Engineer: A loop cysteine sits in the site we want to cover on the Asp/Glu/hydantoin racemase from Pseudomonas.

The target sequence is: MLGIGEAAMHAASMLSVRYSILTSLPRSIHIIERNIHSYGLQRRCANIHAADIPVLELERDPAHYLRLRALGLQILRDDRSECLVMGCAGMSQWAQRLQEDLGVPVVDGVQVALKWVESLVQLRLGSSKSLSYAWPLGKVV

The starting 65-residue minibinder is: DKRIADRIFRRHEREVKRRLKRMKKYLKENGLDDNPYRLKNIKRMLRRILREVRQDIYDHWRQSQ

Here is the predicted structure of the unmutated complex.
């Protein structure tokens, strides 16, 4: 099935020839890097960055959003990227605002994953024959 | 401190519940709710998403300690 990070990276690859990932803490970079290689989605990923702002601080103090925005602008410039991927589910609430402010797609993997479930339902995909591991992305989660 | 992580996770939980309601309504309105595997499969997919969200949020909370 679907990993929320994998979903985000697929969506970013559909939207752009080059994307960057922005996560909250530096320790997450190695994990994301390992995962992106296991997905085979590294080709269009220019770089993985950390804001070095804990998820709890972003929630507690909205002023940290301005630092996140400034970093996002710098990342897009430095990487020459056309799309930004949020590397942490705790940053989901900021994705839309960042997209408006940065002028490029900002992808939240949670929202992508949820919309894919809805899309599969609306396309009537997900056989009544009980294909327990048959949902196209669920085999690899 | 952990209460903030809980708040973030509950926000995602509420979003998933809203989307599940929407998908149930879609199945009913289109005559697709007589097959229990459709709803079971939807719930399985949504539970997996929430599990990943929870793990991600609490892993980041632990890293910040």
């Amino acid at each position: 099935m679907l990993g929320i990070g994998e979903a985000a990276m697929h969506a970013a690859s559909m939207l752009s020839v080059r994307y960057s990932i922005l996560t909250s803490l530096p320790r997450s970079i190695h994990i994301i890097e390992r995962n992106i290689h296991s997905y085979g989605l590294q080709r269009r990923c220019a770089n993985i960055h950390a804001a070095d702002i804990p998820v709890l601080e972003l929630e507690r103090d909205p002023a940290h959003y301005l630092r996140l925005r400034a970093l996002g602008l710098q990342i897009l410039r430095d990487d020459r990227s056309e799309c930004l991927v949020m590397g942490c589910a705790g940053m989901s609430q900021w994705a839309q605002r960042l997209q408006e402010d940065l002028g490029v797609p900002v992808v939240d993997g949670v929202q992508v994953a949820l919309k894919w479930v809805e899309s599969l339902v609306q396309l009537r995909l997900g056989s009544s024959k009980s294909l327990s591991y048959a949902w196209p992305l669920g085999k690899v989660v | 401190d952990k209460r903030i992580a809980d708040r973030i996770f509950r926000r995602h939980e509420r979003e998933v519940k809203r989307r599940l309601k929407r998908m149930k309504k879609y199945l009913k309105e289109n005559g697709l709710d007589d097959n229990p595997y459709r709803l079971k499969n939807i719930k399985r997919m949504l539970r997996r998403i929430l599990r990943e969200v929870r793990q991600d949020i609490y892993d980041h909370w632990r890293q910040s300690q």

How do they fit together?

Analyst: Every structure and binding effect here is computed, not measured. The binder's second helix crosses that cysteine, target Cys88, and both helices cover a nonpolar stretch from target Val110 to Val121. Binder arginines pair with target Glu59 and Glu118.

Engineer: What happens to binding when the binder carries Tyr26→Trp/Arg44→Leu?

Analyst: It is predicted to stay level. Either ring at position 26, in the first helix, rests on target Val121 and Gln122, while position 44 makes no lasting contact. The starting design remains the current lead, and only improvements carry forward.

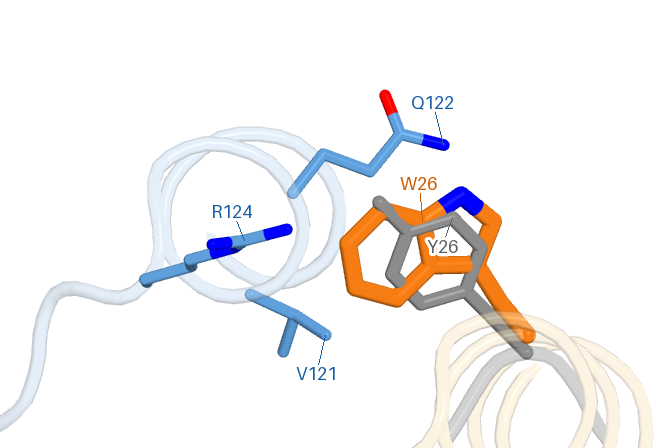
Tyr26→Trp, with the old side chain gray, the new one orange, and target Val121, Gln122 and Arg124 blue. Dashes in these pictures mark polar contacts in a single prediction; the text counts only contacts that most of the models share.

Engineer: Does Glu52→Ile/Ser64→Ile undermine what the current lead does well?

Analyst: No, it is expected to keep pace. Position 52 trades a hydrogen bond to target Ile4's backbone for nonpolar contact, and binder Ile64 reaches target Leu25 and Leu56. Those changes may offset each other.

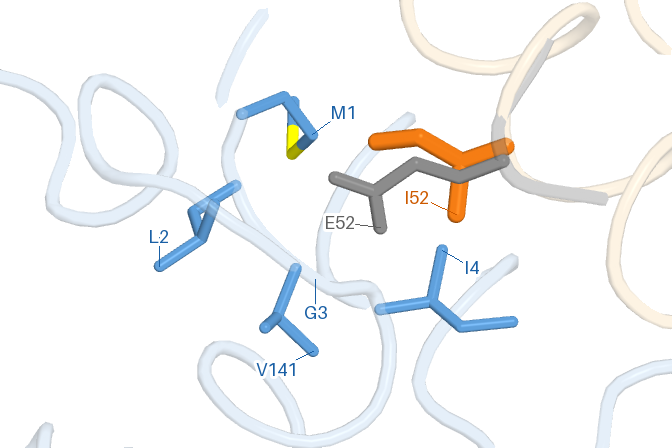
Glu52→Ile beside target Gly3 and Ile4.

Engineer: Is the binder improved by Met45→Arg/Val53→Leu/Asp56→Trp/His60→Phe?

Analyst: It appears not; predicted binding is far worse. Along the second helix, Trp56 loses the hydrogen bond to target Ala89's backbone, Phe60 loses those to target Ser24 and Ser28, and positions 45 and 53 pack less. Covering polar groups with bulky rings could be costly, though no substitution is isolated.

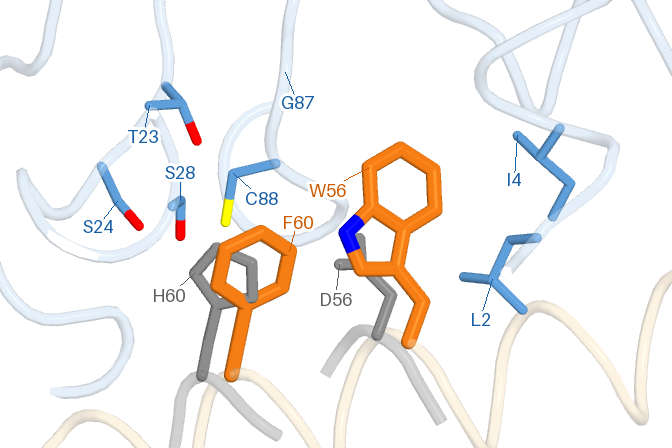
His60→Phe/Asp56→Trp among target Ile4, Ser24, Ser28 and Cys88.

Engineer: Describe the predicted binding consequence of Arg38→Met/Met45→Glu.

Analyst: None. Neither residue at binder position 38 engages the target steadily, and Glu45 only grazes target Met1 and Val117. The methionine's closer packing there seems dispensable.

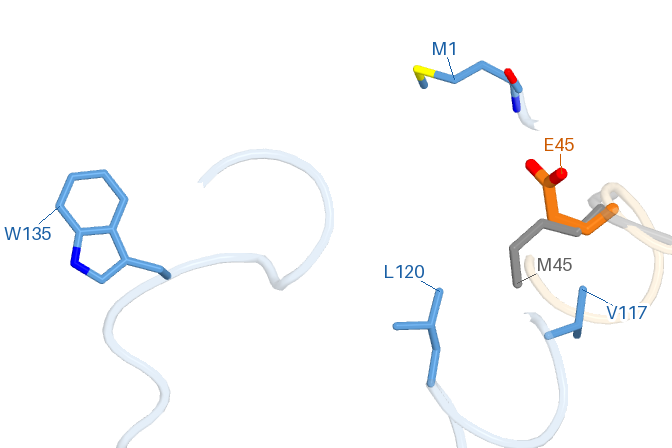
Met45→Glu near target Met1 and Val117.

Engineer: What is the net effect of Ile42→Val/Val53→Ile?

Analyst: No net effect on binding is predicted. The smaller Val42 eases away from target Val121, which binder Leu27 now meets, perhaps compensating. Binder Ile53 keeps target Val110 but leaves Ala89.

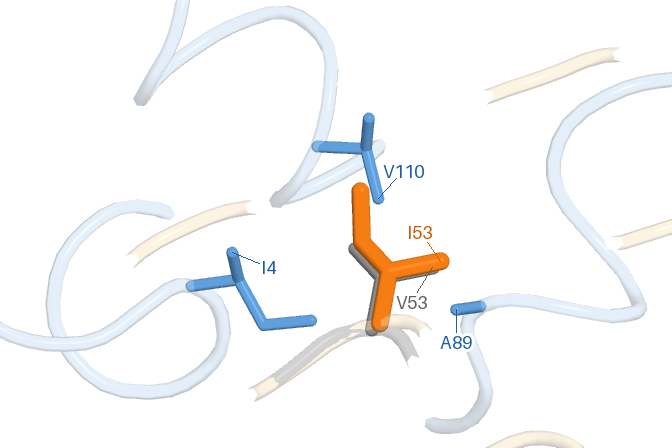
Val53→Ile with target Ile4, Ala89 and Val110.

Engineer: Would Asn35→His/Asp56→Glu be expected to raise or lower binding?

Analyst: Neither, most likely. His35, in the binder's loop, merely brushes target Lys129. Binder Glu56 gives up target Cys88 but keeps the bond to Ala89's backbone, suggesting that either length of acid serves.

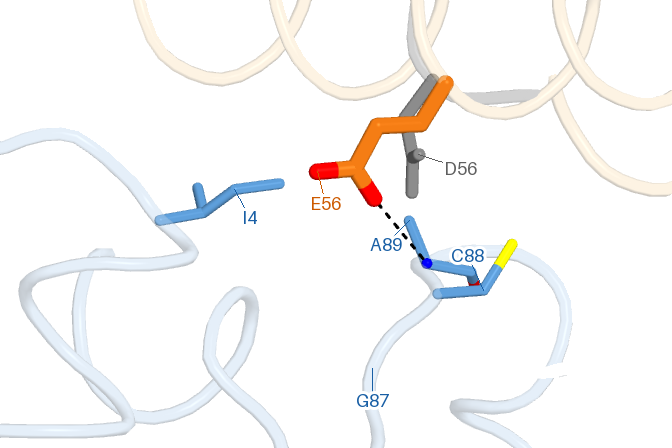
Asp56→Glu beside target Cys88 and Ala89.

Engineer: What happens to binding with Leu32→Gln/Asp56→Glu?

Analyst: It stays level in the predictions. Gln32 lies against target Arg124 as the leucine does, and binder Glu56 again preserves the backbone bond to target Ala89.

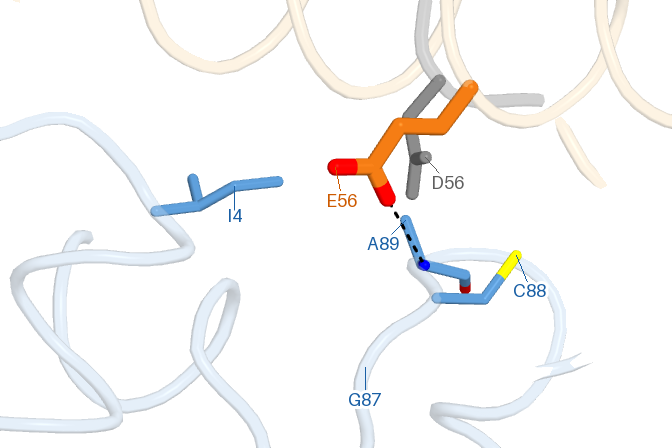
Asp56→Glu with target Ile4, Gly87, Cys88 and Ala89.

Engineer: Does Met45→Trp/Val53→Ile undermine the current lead?

Analyst: No, modelled binding keeps pace. Trp45 leaves target Met1, keeps Val117, and adds Leu120, Gly126 and a hydrogen bond to Ser127. Binder Ile53 leaves target Ala89, and binder Ile4 and Ile8 leave target Glu59, so the wider local footprint may be offset elsewhere.

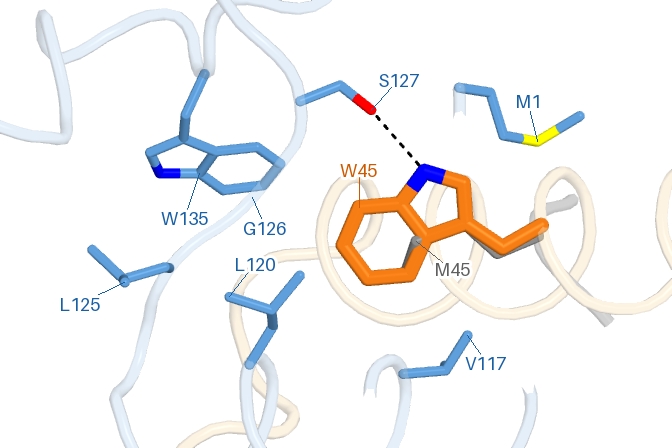
Met45→Trp among target Met1, Val117, Leu120 and Ser127.

Engineer: Is the binder improved by Arg38→Glu/Ile42→Tyr?

Analyst: It appears so; predicted binding improves, and this variant becomes the current lead. Early in the second helix, Glu38 replaces an unengaged positive charge and forms a salt bridge with target Arg124. Tyr42 spreads across target Val117, Glu118 and Val121, where isoleucine meets only Val121. Charge pairing and broader packing may both help, but their shares are unknown.

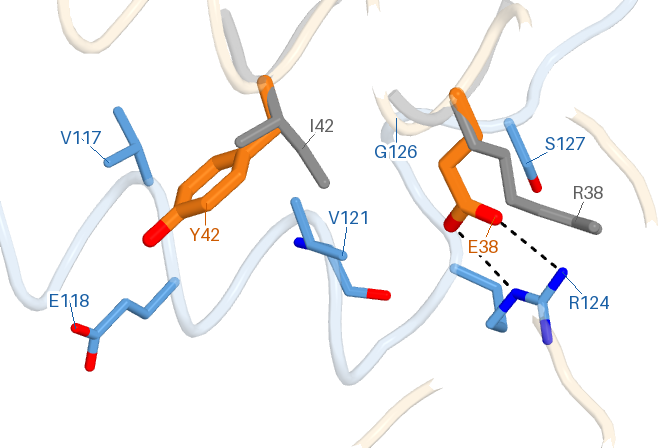
Arg38→Glu/Ile42→Tyr with target Val117, Glu118, Val121 and Arg124.

Engineer: What binding change is predicted for Arg7→His/Glu15→Lys/Leu27→Ile/Arg48→Glu?

Analyst: None. His7 loses the salt bridge to target Glu59, and Lys15 the hydrogen bond to target Gln111, while Ile27 settles onto target Val121. Position 48 lies against target Met1 with either charge, so its carbon chain probably supplies that contact.

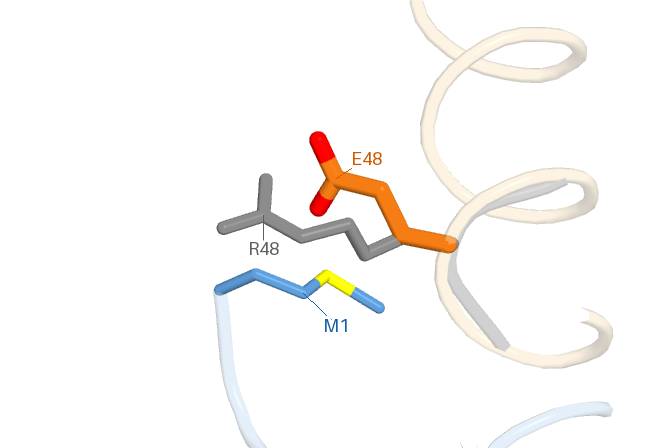
Arg48→Glu beside target Met1.

Engineer: What is the net effect when the current lead takes Tyr42→Asn/Glu52→Lys?

Analyst: A large net loss in predicted binding. The small, polar Asn42 keeps target Val121 but loses Val117 and Glu118. Lys52 loses target Gly3 and the bond to Ile4's backbone, plausibly because lysine's side chain cannot accept a hydrogen bond. The Ile52 variant loses that bond and stays level, so the missing ring or the reversed charge may matter more.

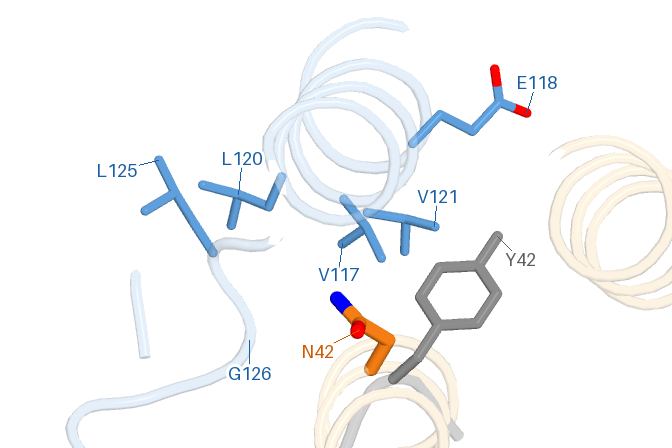
Tyr42→Asn near target Val117, Glu118 and Val121.

Engineer: Would Leu32→Arg/Glu38→Tyr/Asn41→Leu/Ser64→Leu be expected to raise or lower binding?

Analyst: Neither; it is expected to match the current lead. Arg32 bonds to the backbone of target Val121 and Gln122, although near the like charge of Arg124. Tyr38 swaps the salt bridge with target Arg124 for a backbone bond. Position 41 stays peripheral, and Leu64 adds target Leu25 and Leu56. The new contacts may simply balance the less favorable charges.

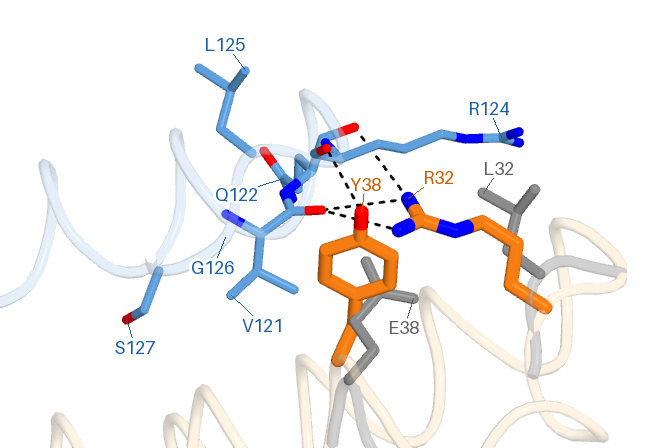
Glu38→Tyr/Leu32→Arg around target Val121, Gln122 and Arg124.

Engineer: What happens to binding with Leu32→Arg/Asn35→Thr/His60→Glu/Ser64→Leu?

Analyst: It is predicted to improve, and all four substitutions join the current lead. Compared with histidine, Glu60 keeps the bond to target Ser24, leaves Ser28 and Cys88, meets Leu25 and Pro54, and bonds to the backbone of Val55 and Leu56. A carboxylate suits a loop's exposed amide hydrogens. Binder Arg32 repeats its backbone bonds, Thr35 has no stable partner, and Leu64 rests on target Pro54. Since Arg32 and Leu64 also occur in the preceding level variant, Glu60 is a plausible contributor, but it is never tested alone.

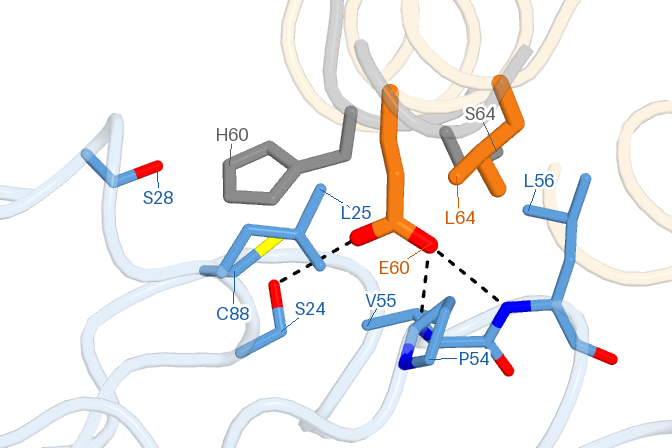
His60→Glu/Ser64→Leu among target Ser24, Pro54, Val55 and Leu56.

Engineer: Does Arg19→Tyr/Tyr26→Phe/Glu38→Tyr/Asp56→Glu undermine the current lead?

Analyst: No, computed binding keeps pace. Tyr19 lies along target Leu114, Lys115 and Glu118, giving up the Glu118 salt bridge and Gln111 hydrogen bond but removing a positive charge near Lys115. Phe26 adds target Val121, Tyr38 loses the bridge to target Arg124, and Glu56 keeps its backbone bond. Packing and reduced repulsion may cover the polar losses.

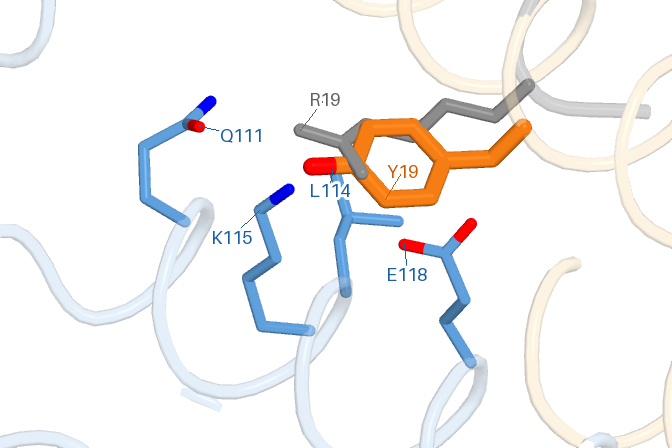
Arg19→Tyr with target Gln111, Leu114, Lys115 and Glu118.

Engineer: Is the binder improved by Ile4→Glu/Tyr37→Asp/Met45→Leu/Val53→Ala?

Analyst: It appears not; predicted binding is about the same. Binder Glu4 keeps target Leu56 and Arg60 but leaves Glu59. Position 37 stays off the interface, and Leu45 reproduces methionine's contacts. The small Ala53 only skims target Ala89 and Val110, and the contacts do not clearly explain why that is tolerated.

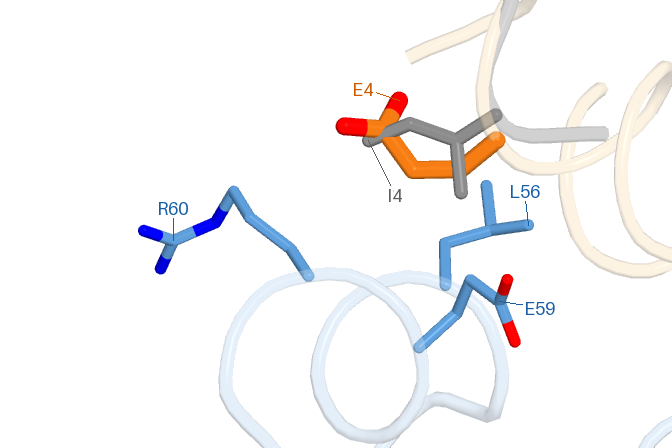
Binder Ile4→Glu beside target Leu56, Glu59 and Arg60.

Engineer: Give me a verdict on the predicted consequence of Met23→Ala/Met45→Phe/Glu52→Thr/Val53→Asn.

Analyst: Decline, and a steep one. Ala23 loses target Glu118, Phe45 trades target Met1 for Leu120, Thr52 loses the backbone bond to target Ile4, and Asn53 leaves target Val110. Binder Arg32's backbone bonds disappear too. Variants with isoleucine or alanine at 53 stay level, so polarity there may hurt, but any of these substitutions could contribute.

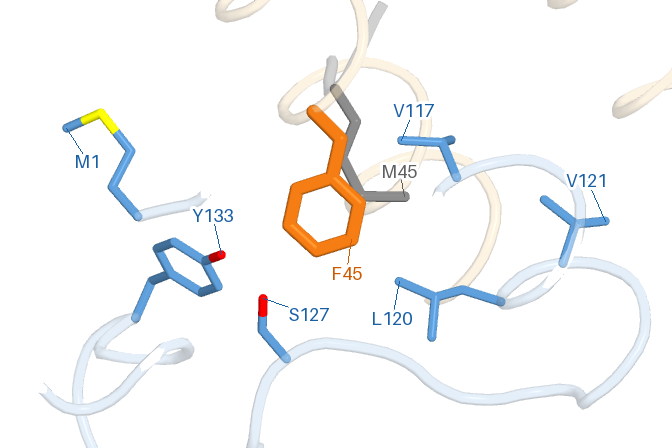
Met45→Phe near target Met1, Val117 and Leu120.

Engineer: Which design comes out best overall?

Analyst: The one carrying Leu32→Arg/Asn35→Thr/Arg38→Glu/Ile42→Tyr/His60→Glu/Ser64→Leu. It is predicted to bind far better than the start, with a confidently modelled interface.

Its sequence is: DKRIADRIFRRHEREVKRRLKRMKKYLKENGRDDTPYELKNYKRMLRRILREVRQDIYDEWRQLQ

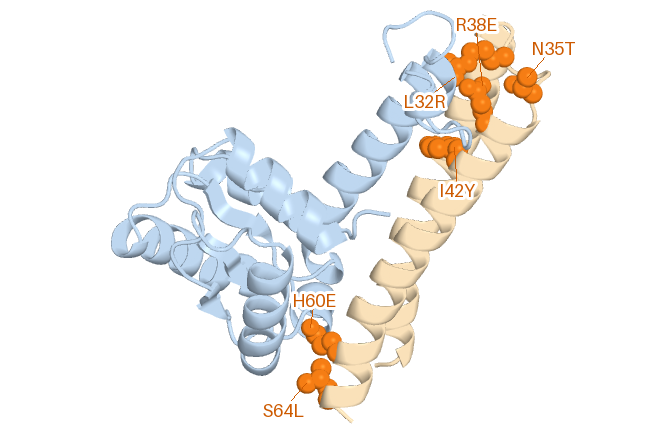
The whole final complex, with the target pale blue, the binder pale orange, and side chains that differ from the start as orange spheres.

Engineer: What does this target want from a binder?

Analyst: The predictions favor acids along the second helix that bond to the target's backbone: Glu52 to target Ile4, aspartate or glutamate at 56 to target Ala89, and Glu60 to target Val55 and Leu56. They also favor broad packing on the target's nonpolar stretch, with Tyr42 over target Val117 and Val121, Ile49 against target Ala113 and Leu114, and a compact nonpolar residue at 53. Around these, binder Glu38 pairs with target Arg124, and first-helix arginines pair with target Glu59 and Glu118, though several of these bridges appear replaceable.

Binder positions 26, 45, 48 and 64 accept some variety, and extra contacts there need not raise predicted binding. The combinations to avoid are those in the steep predicted losses: bulky rings at 56 and 60, a small polar residue at 42 with a positive charge at 52, and shortened side chains at 23 and 52 with a polar one at 53.